Researcher: The surface in question is a stretch of beta strands and adjoining loops on a bacterial DUF3224 domain-containing protein. The binder meant to cover it is a 63-residue helical miniprotein.

The target is: MTELPKKTTVATFAITQWDETVTHEPKAGEGGAKMARVVVRKTFSGPLEATSVADVLTARGEGGAGYLASELVDGTLDGRRGTFVLQHGGIDDGGTQRAFGCVVAGSGTGQLRGLRGDVVYAHDESGARITLTYSLES

The starting binder is: MINKKVIKSLVRDYGRFFFPEFSDKETITDEDIDDFIAKYSEKELEKIYRDLALKGHLSIEER

A model of the two together, with the target as the first chain:
């Protein structure tokens, strides 16, 4: 027995703000990557009813791109009120896409103290979704 | 083969943040999206899809 049983919760979300600041621009003809810092805000609906703000670092070059994000979520998850932090990222190398995401252990507050888990963000023809697979350890 | 329904959904949700022709629109209509899609080749649409998905903090659902 290594872990508590986890619950899987799926919610929808929308991006409500995308404030990008370019931090590096490659010179014309040199190749390389354009880099930015972005403040992203989201609103979540459904079993996660919340808002969030994320600090995001992006890089995009010829044939590839990546992002890293640290995101503070504030609201209600499956009836429990509090805040928690997600850290996640994605890489597209032109042929393979990889992503990761998790709840930062110890970041939960209020009724979400002890929250742990993994997250997947996705977008299909019906729209944007977050899938949170989590446990509570208190 | 690209999934145009997914691309249309991404443009509807995020197009106002990433494309100048949509930056002032409160609502992106199906006609707006169809006109946008029609401007690009399938290869160009794949690049747009991957860029929007990454910028939207999404993993790809096409697997």
């Amino acid at each position: 027995m290594t872990e508590l049983p986890k619950k899987t919760t799926v919610a929808t979300f929308a991006i409500t703000q995308w404030d990008e600041t370019v931090t590096h621009e490659p010179k014309a003809g040199e190749g390389g990557a354009k880099m930015a810092r972005v403040v992203v805000r989201k609103t979540f609906s459904g079993p996660l009813e919340a808002t969030s703000v994320a600090d995001v670092l992006t890089a995009r070059g010829e044939g590839g791109a990546g992002y890293l994000a640290s995101e503070l979520v504030d609201g209600t998850l499956d009836g429990r009120r509090g805040t928690f932090v997600l850290q996640h990222g994605g890489i597209d190398d032109g042929g393979t896409q990889r992503a990761f995401g998790c709840v930062v252990a110890g970041s939960g507050t209020g009724q979400l103290r002890g929250l742990r888990g993994d997250v997947v963000y996705a977008h299909d023809e019906s729209g944007a979704r977050i899938t949170l697979t989590y446990s509570l350890e208190s | 083969m690209i999934n145009k329904k997914v691309i249309k959904s991404l443009v509807r949700d995020y197009g106002r943040f990433f494309f100048p022709e949509f930056s002032d629109k409160e609502t992106i209509t199906d006609e707006d999206i169809d006109d946008f899609i029609a401007k690009y080749s399938e290869k160009e649409l794949e690049k747009i899809y991957r860029d929007l998905a990454l910028k939207g903090h999404l993993s790809i659902e096409e697997r």

Modeller: Every structure and outcome here is a computed estimate, and none has been measured. Each variant is compared with the baseline, the best design so far. The starting binder has no reliable placement on the target.

Researcher: What does K5R+Y14F+I60L+E61Y do?

Modeller: It ranks about level with the start and is not kept. Binder R5 forms a salt bridge with target E125, and F14 rests against target I15 and H123. Binder L60 grazes target Q97, while Y61 meets target R98. These plausible contacts bring no clear gain.

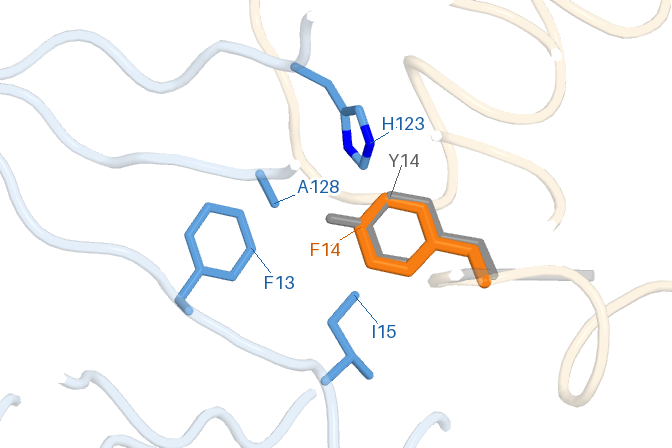
Y14F near target I15 and H123, with the old side chain gray, the new one orange and target residues blue. Dashes in these pictures mark polar contacts in a single prediction; some don't hold up in repeat predictions, and the text doesn't count them.

Researcher: And L58N, in the loop after helix 3?

Modeller: It is predicted to be neutral, so the baseline stays. With either leucine or asparagine, the binder's placement is too uncertain to interpret.

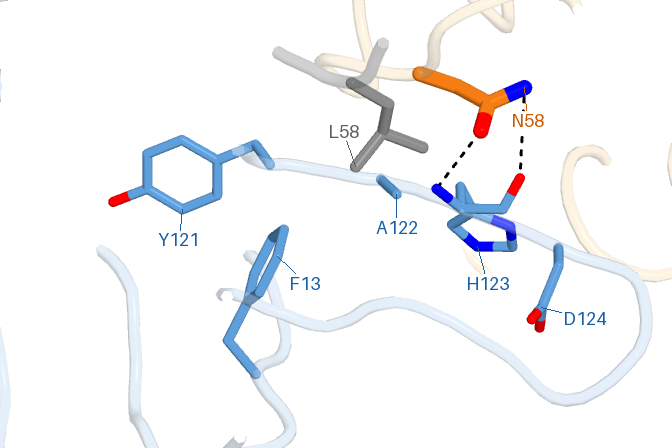
L58N with target F13, Y121, H123 and D124.

Researcher: What about K55I, in helix 3?

Modeller: It ranks higher and becomes the baseline. The binder now has a defined placement, with I55 against target I15 and W18. A branched hydrocarbon probably suits that greasy patch better than a charged lysine.

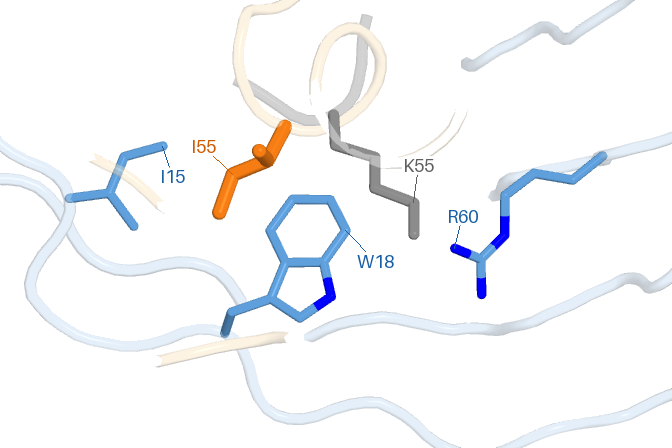
K55I with target I15, W18 and R60.

Researcher: How does S9F+F18Q+D32E+I60W fare?

Modeller: The modelled interface improves, and all four mutations carry forward. In helix 1, F9 gives up serine's hydrogen bond to the target D124 backbone but stays against E125. Binder Q18 loses phenylalanine's contact with target W18 and only brushes R60. Position 32, in helix 2, has no lasting contact either way. In the loop, W60 loses a backbone hydrogen bond to target Q97 but extends from H123 across D124 and E125. Elsewhere, binder R12 gains a hydrogen bond to the target E125 backbone. No single mutation can take the credit.

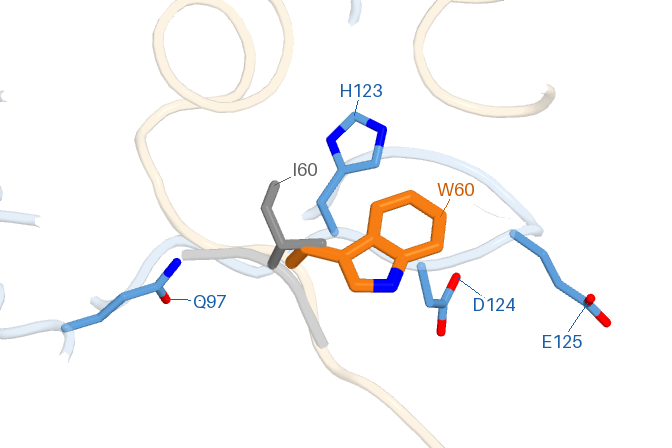
I60W with target Q97, H123, D124 and E125.

Researcher: What happens with W60A?

Modeller: It is predicted to be helpful and is kept. Alanine only skims target H123, but binder F9 now reaches target H123 and D124, and binder H57 gains contact with target H88. The bulky tryptophan may have been occupying surface that F9 uses better.

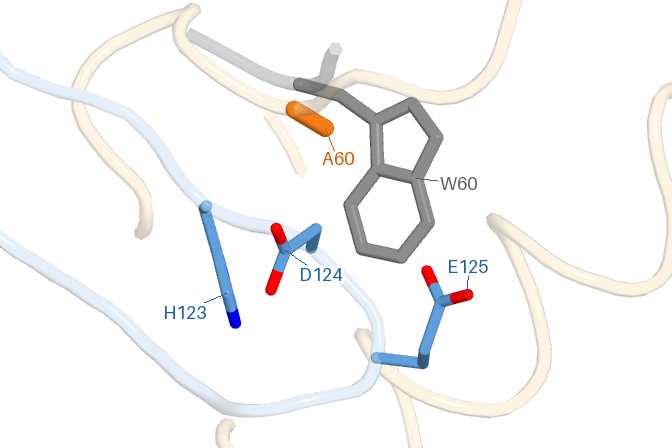
W60A with target H123, D124 and E125.

Researcher: And R12K+I55F+L58H+E61D?

Modeller: It ranks far lower and is dropped. Binder K12 loses arginine's hydrogen bond to target E125, and D61 loses the backbone pairing with target H123. Binder F55 still touches target W18. Where L58 lay across target Y67, G90, I91 and D92, the more polar histidine retains only Y67. The whole binder also shifts, so the blame cannot be divided.

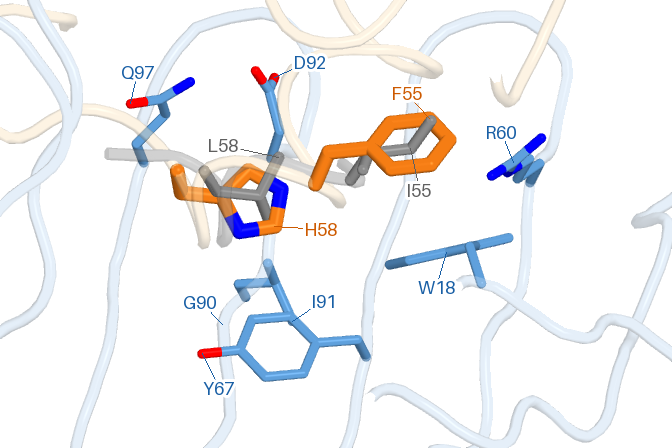
L58H+I55F with target W18, Y67, G90, I91 and D92.

Researcher: What does F9S do?

Modeller: Restoring serine is expected to hurt, so F9 stays. Serine hydrogen bonds to target H123 and the backbone of D124 and E125, the same stretch the ring covers. However, binder R12 and E61 lose their bonds to that stretch. Broad aromatic contact seems to be worth more here than serine's polar bonds.

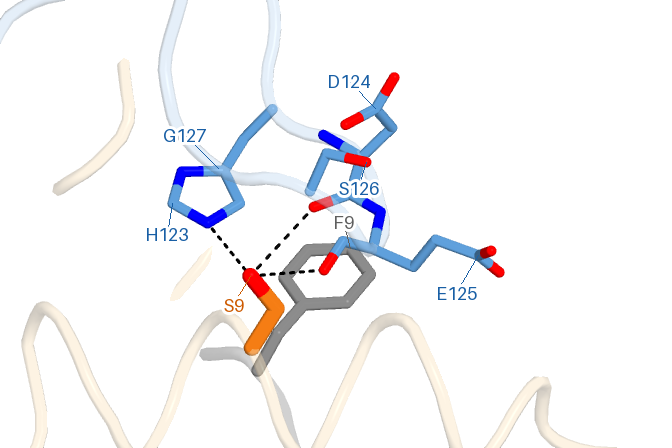
F9S with target H123 through G127.

Researcher: What about L58N on this baseline?

Modeller: It gives a poorer predicted binder and is set aside. Asparagine trades leucine's contacts with target Y67, G90, I91 and D92 for a hydrogen bond to the G90 backbone, which suggests that this spot prefers nonpolar bulk. In the starting binder, the same mutation presumably had no settled interface to disturb.

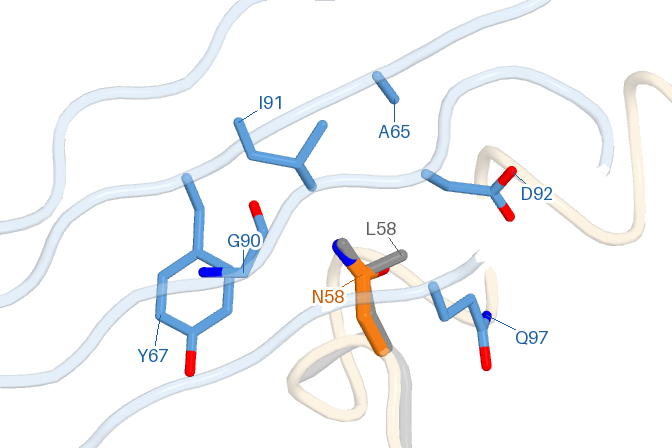
L58N with target Y67, G90, I91 and D92.

Researcher: How about F9D+Y49I+A60R+E61K?

Modeller: The modelled interface deteriorates sharply, and the baseline holds. Binder D9 loses the ring's contacts, perhaps repelled by the target's acidic D124 and E125. In helix 3, I49 cannot make tyrosine's hydrogen bond to target Q97, although the backbone of binder R60 now bonds there. Binder K61 loses the pairing with target H123 and merely grazes Q97. Any of these changes could contribute.

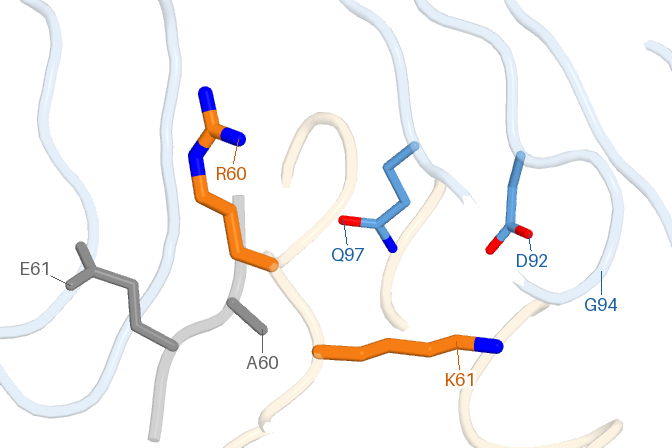
A60R+E61K with target D92, G94 and Q97, the old binder overlaid on the new pose.

Researcher: And F17L+D51Y+S59V+E61M?

Modeller: It is predicted to be very harmful and is discarded. The binder no longer has a dependable placement. In the baseline, F17 covers target I15 through W18, D51 forms a salt bridge with target R60, and S59 and E61 pair backbone to backbone with target H123. Several anchors change at once, so their separate effects are unknown.

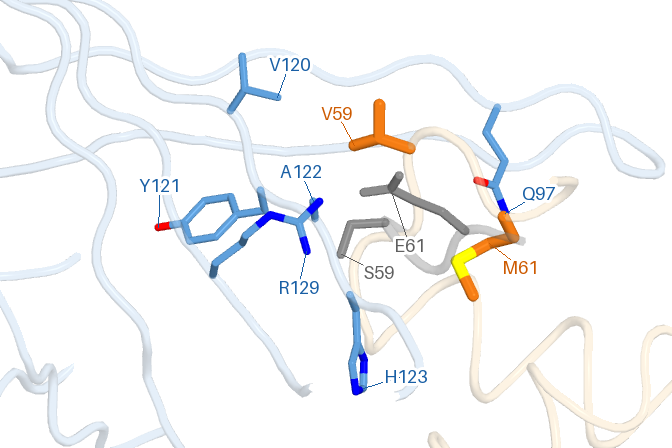
S59V+E61M with target Y121, A122 and H123, the variant overlaid on the earlier design's pose.

Researcher: What does Y14I do in helix 1?

Modeller: It ranks much lower, so tyrosine stays. Isoleucine keeps the contact with target I15 but not H123. Binder F9 also loses target H123, and binder R12 loses its bond to target E125. The longer aromatic side chain probably bridges I15 and H123 and steadies its neighbours. Phenylalanine spans the same pair in the first variant.

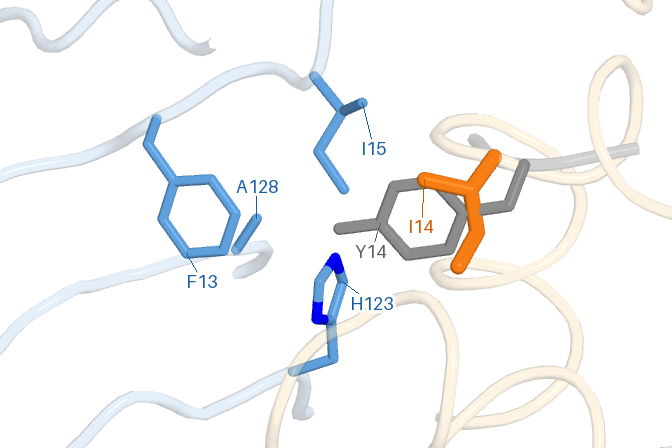
Y14I with target F13, I15, H123 and A128.

Researcher: And K47R, in helix 3?

Modeller: It is predicted to be harmless but offers no gain, and is not adopted. Neither side chain makes a persistent contact with the target, and the charge is unchanged.

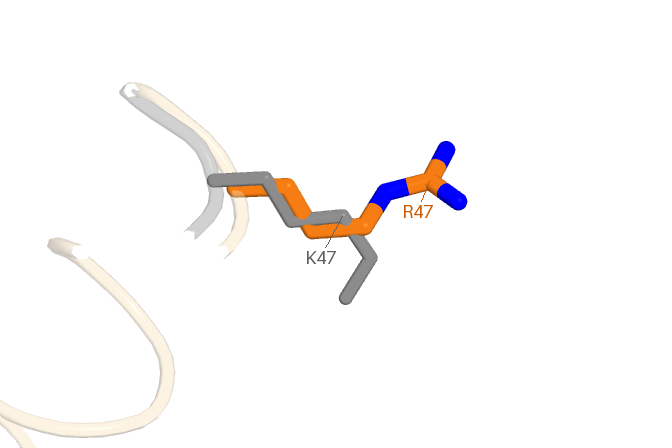
K47R, with no target residue near enough to draw.

Researcher: What about E61R?

Modeller: The ranking is essentially unchanged, so E61 remains. Arginine keeps the backbone pairing with target H123 and adds a hydrogen bond to Q97. Tolerance of a charge reversal suggests that the backbone matters most at this loop position.

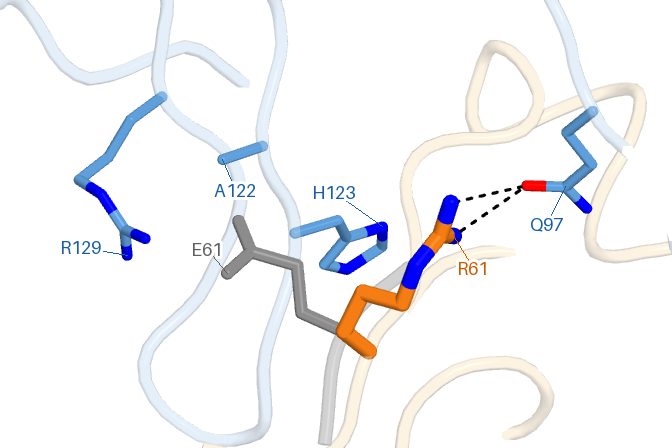
E61R with target Q97, A122, H123 and R129.

Researcher: How does H57K fare?

Modeller: It makes a much poorer predicted binder and is rejected. This loop histidine hydrogen bonds to target K42 and nestles among Y67, H88 and Y121. Lysine touches only target Y67 and D92, while binder L58 loses target G90, I91 and D92. A compact ring likely fits these aromatic surroundings better than a flexible positive chain, which target K42 may also repel.

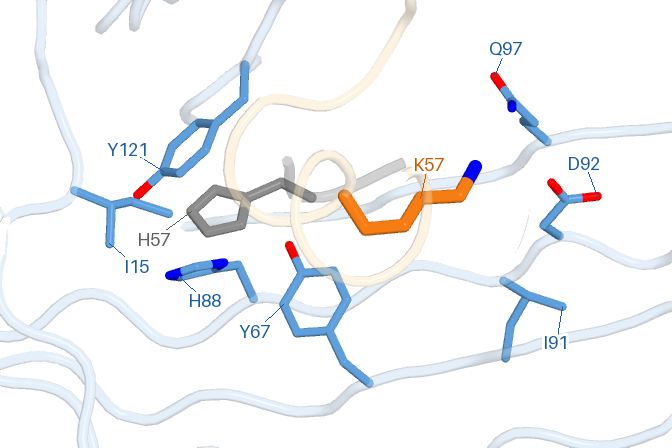
H57K with target Y67, H88, D92 and Y121.

Researcher: And F17V, in helix 1?

Modeller: It is expected to hurt badly, so F17 is retained. Phenylalanine lies along target I15, T16, Q17 and W18, whereas valine reaches only W18. Binder R16 also loses its hydrogen bond to the target I15 backbone. Valine appears too short to cover this strand.

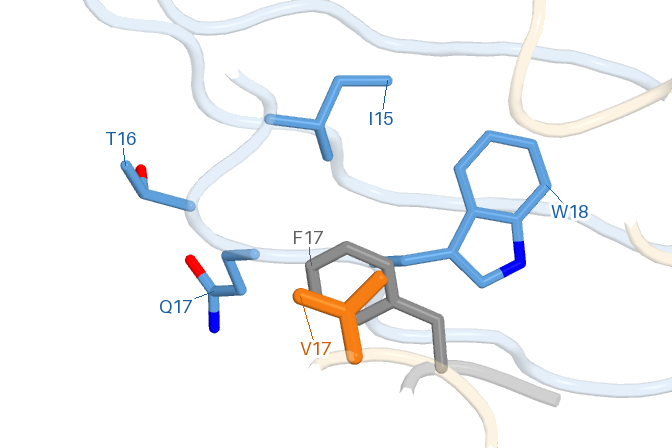
F17V with target I15 through W18.

Researcher: What does F9K do?

Modeller: It ranks far lower and is not kept. Lysine lies against target D124, E125 and G127 but leaves H123, and binder R12 loses its bond to target E125. No salt bridge appears despite the acidic neighbours. As with serine, the missing ring is the likely cost.

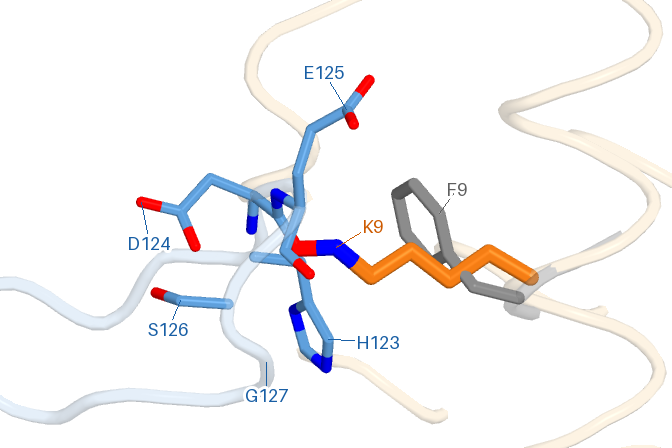
F9K with target H123, D124, E125 and G127.

Researcher: Which design comes out best overall?

Modeller: The one carrying S9F+F18Q+D32E+K55I+I60A. It ranks far above the start and has a confidently predicted interface.

Its sequence is: MINKKVIKFLVRDYGRFQFPEFSDKETITDEEIDDFIAKYSEKELEKIYRDLALIGHLSAEER

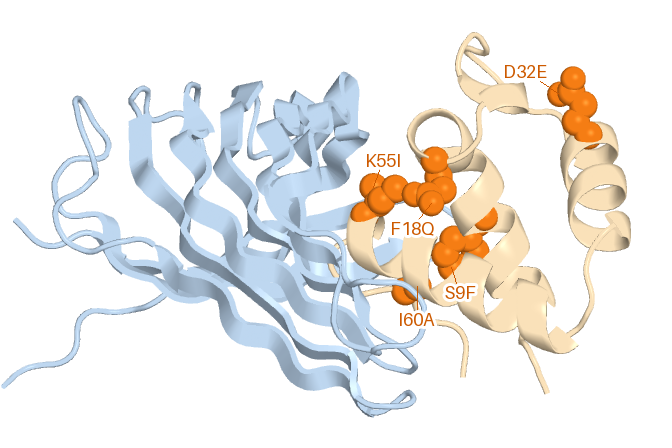
The final complex, with the target pale blue, the binder pale orange and side chains that differ from the start as orange spheres.

Researcher: So what does this target want from a binder?

Modeller: The predictions favor aromatic side chains along helix 1: F9 over target H123 through E125, Y14 between target I15 and H123, and F17 along target I15 through W18. In helix 3, they favor hydrophobic I55 against target W18. In the following loop, they favor the H57 ring beside target K42 and Y67, nonpolar L58 against target Y67 and I91, and small alanine over tryptophan at position 60.

Polar contacts surround these. Binder S59 and E61 pair with the target H123 backbone, R12 bonds to the target E125 backbone, and R50 and D51 form salt bridges with target D92 and R60, respectively, though no variant isolates the value of these bonds. Binder positions 47 and 61 tolerate arginine.

The predictions argue against shrinking the helix 1 rings or putting lysine at 9, 55 or 57. They also disfavor trading broad nonpolar contact at 9 or 58 for new hydrogen bonds.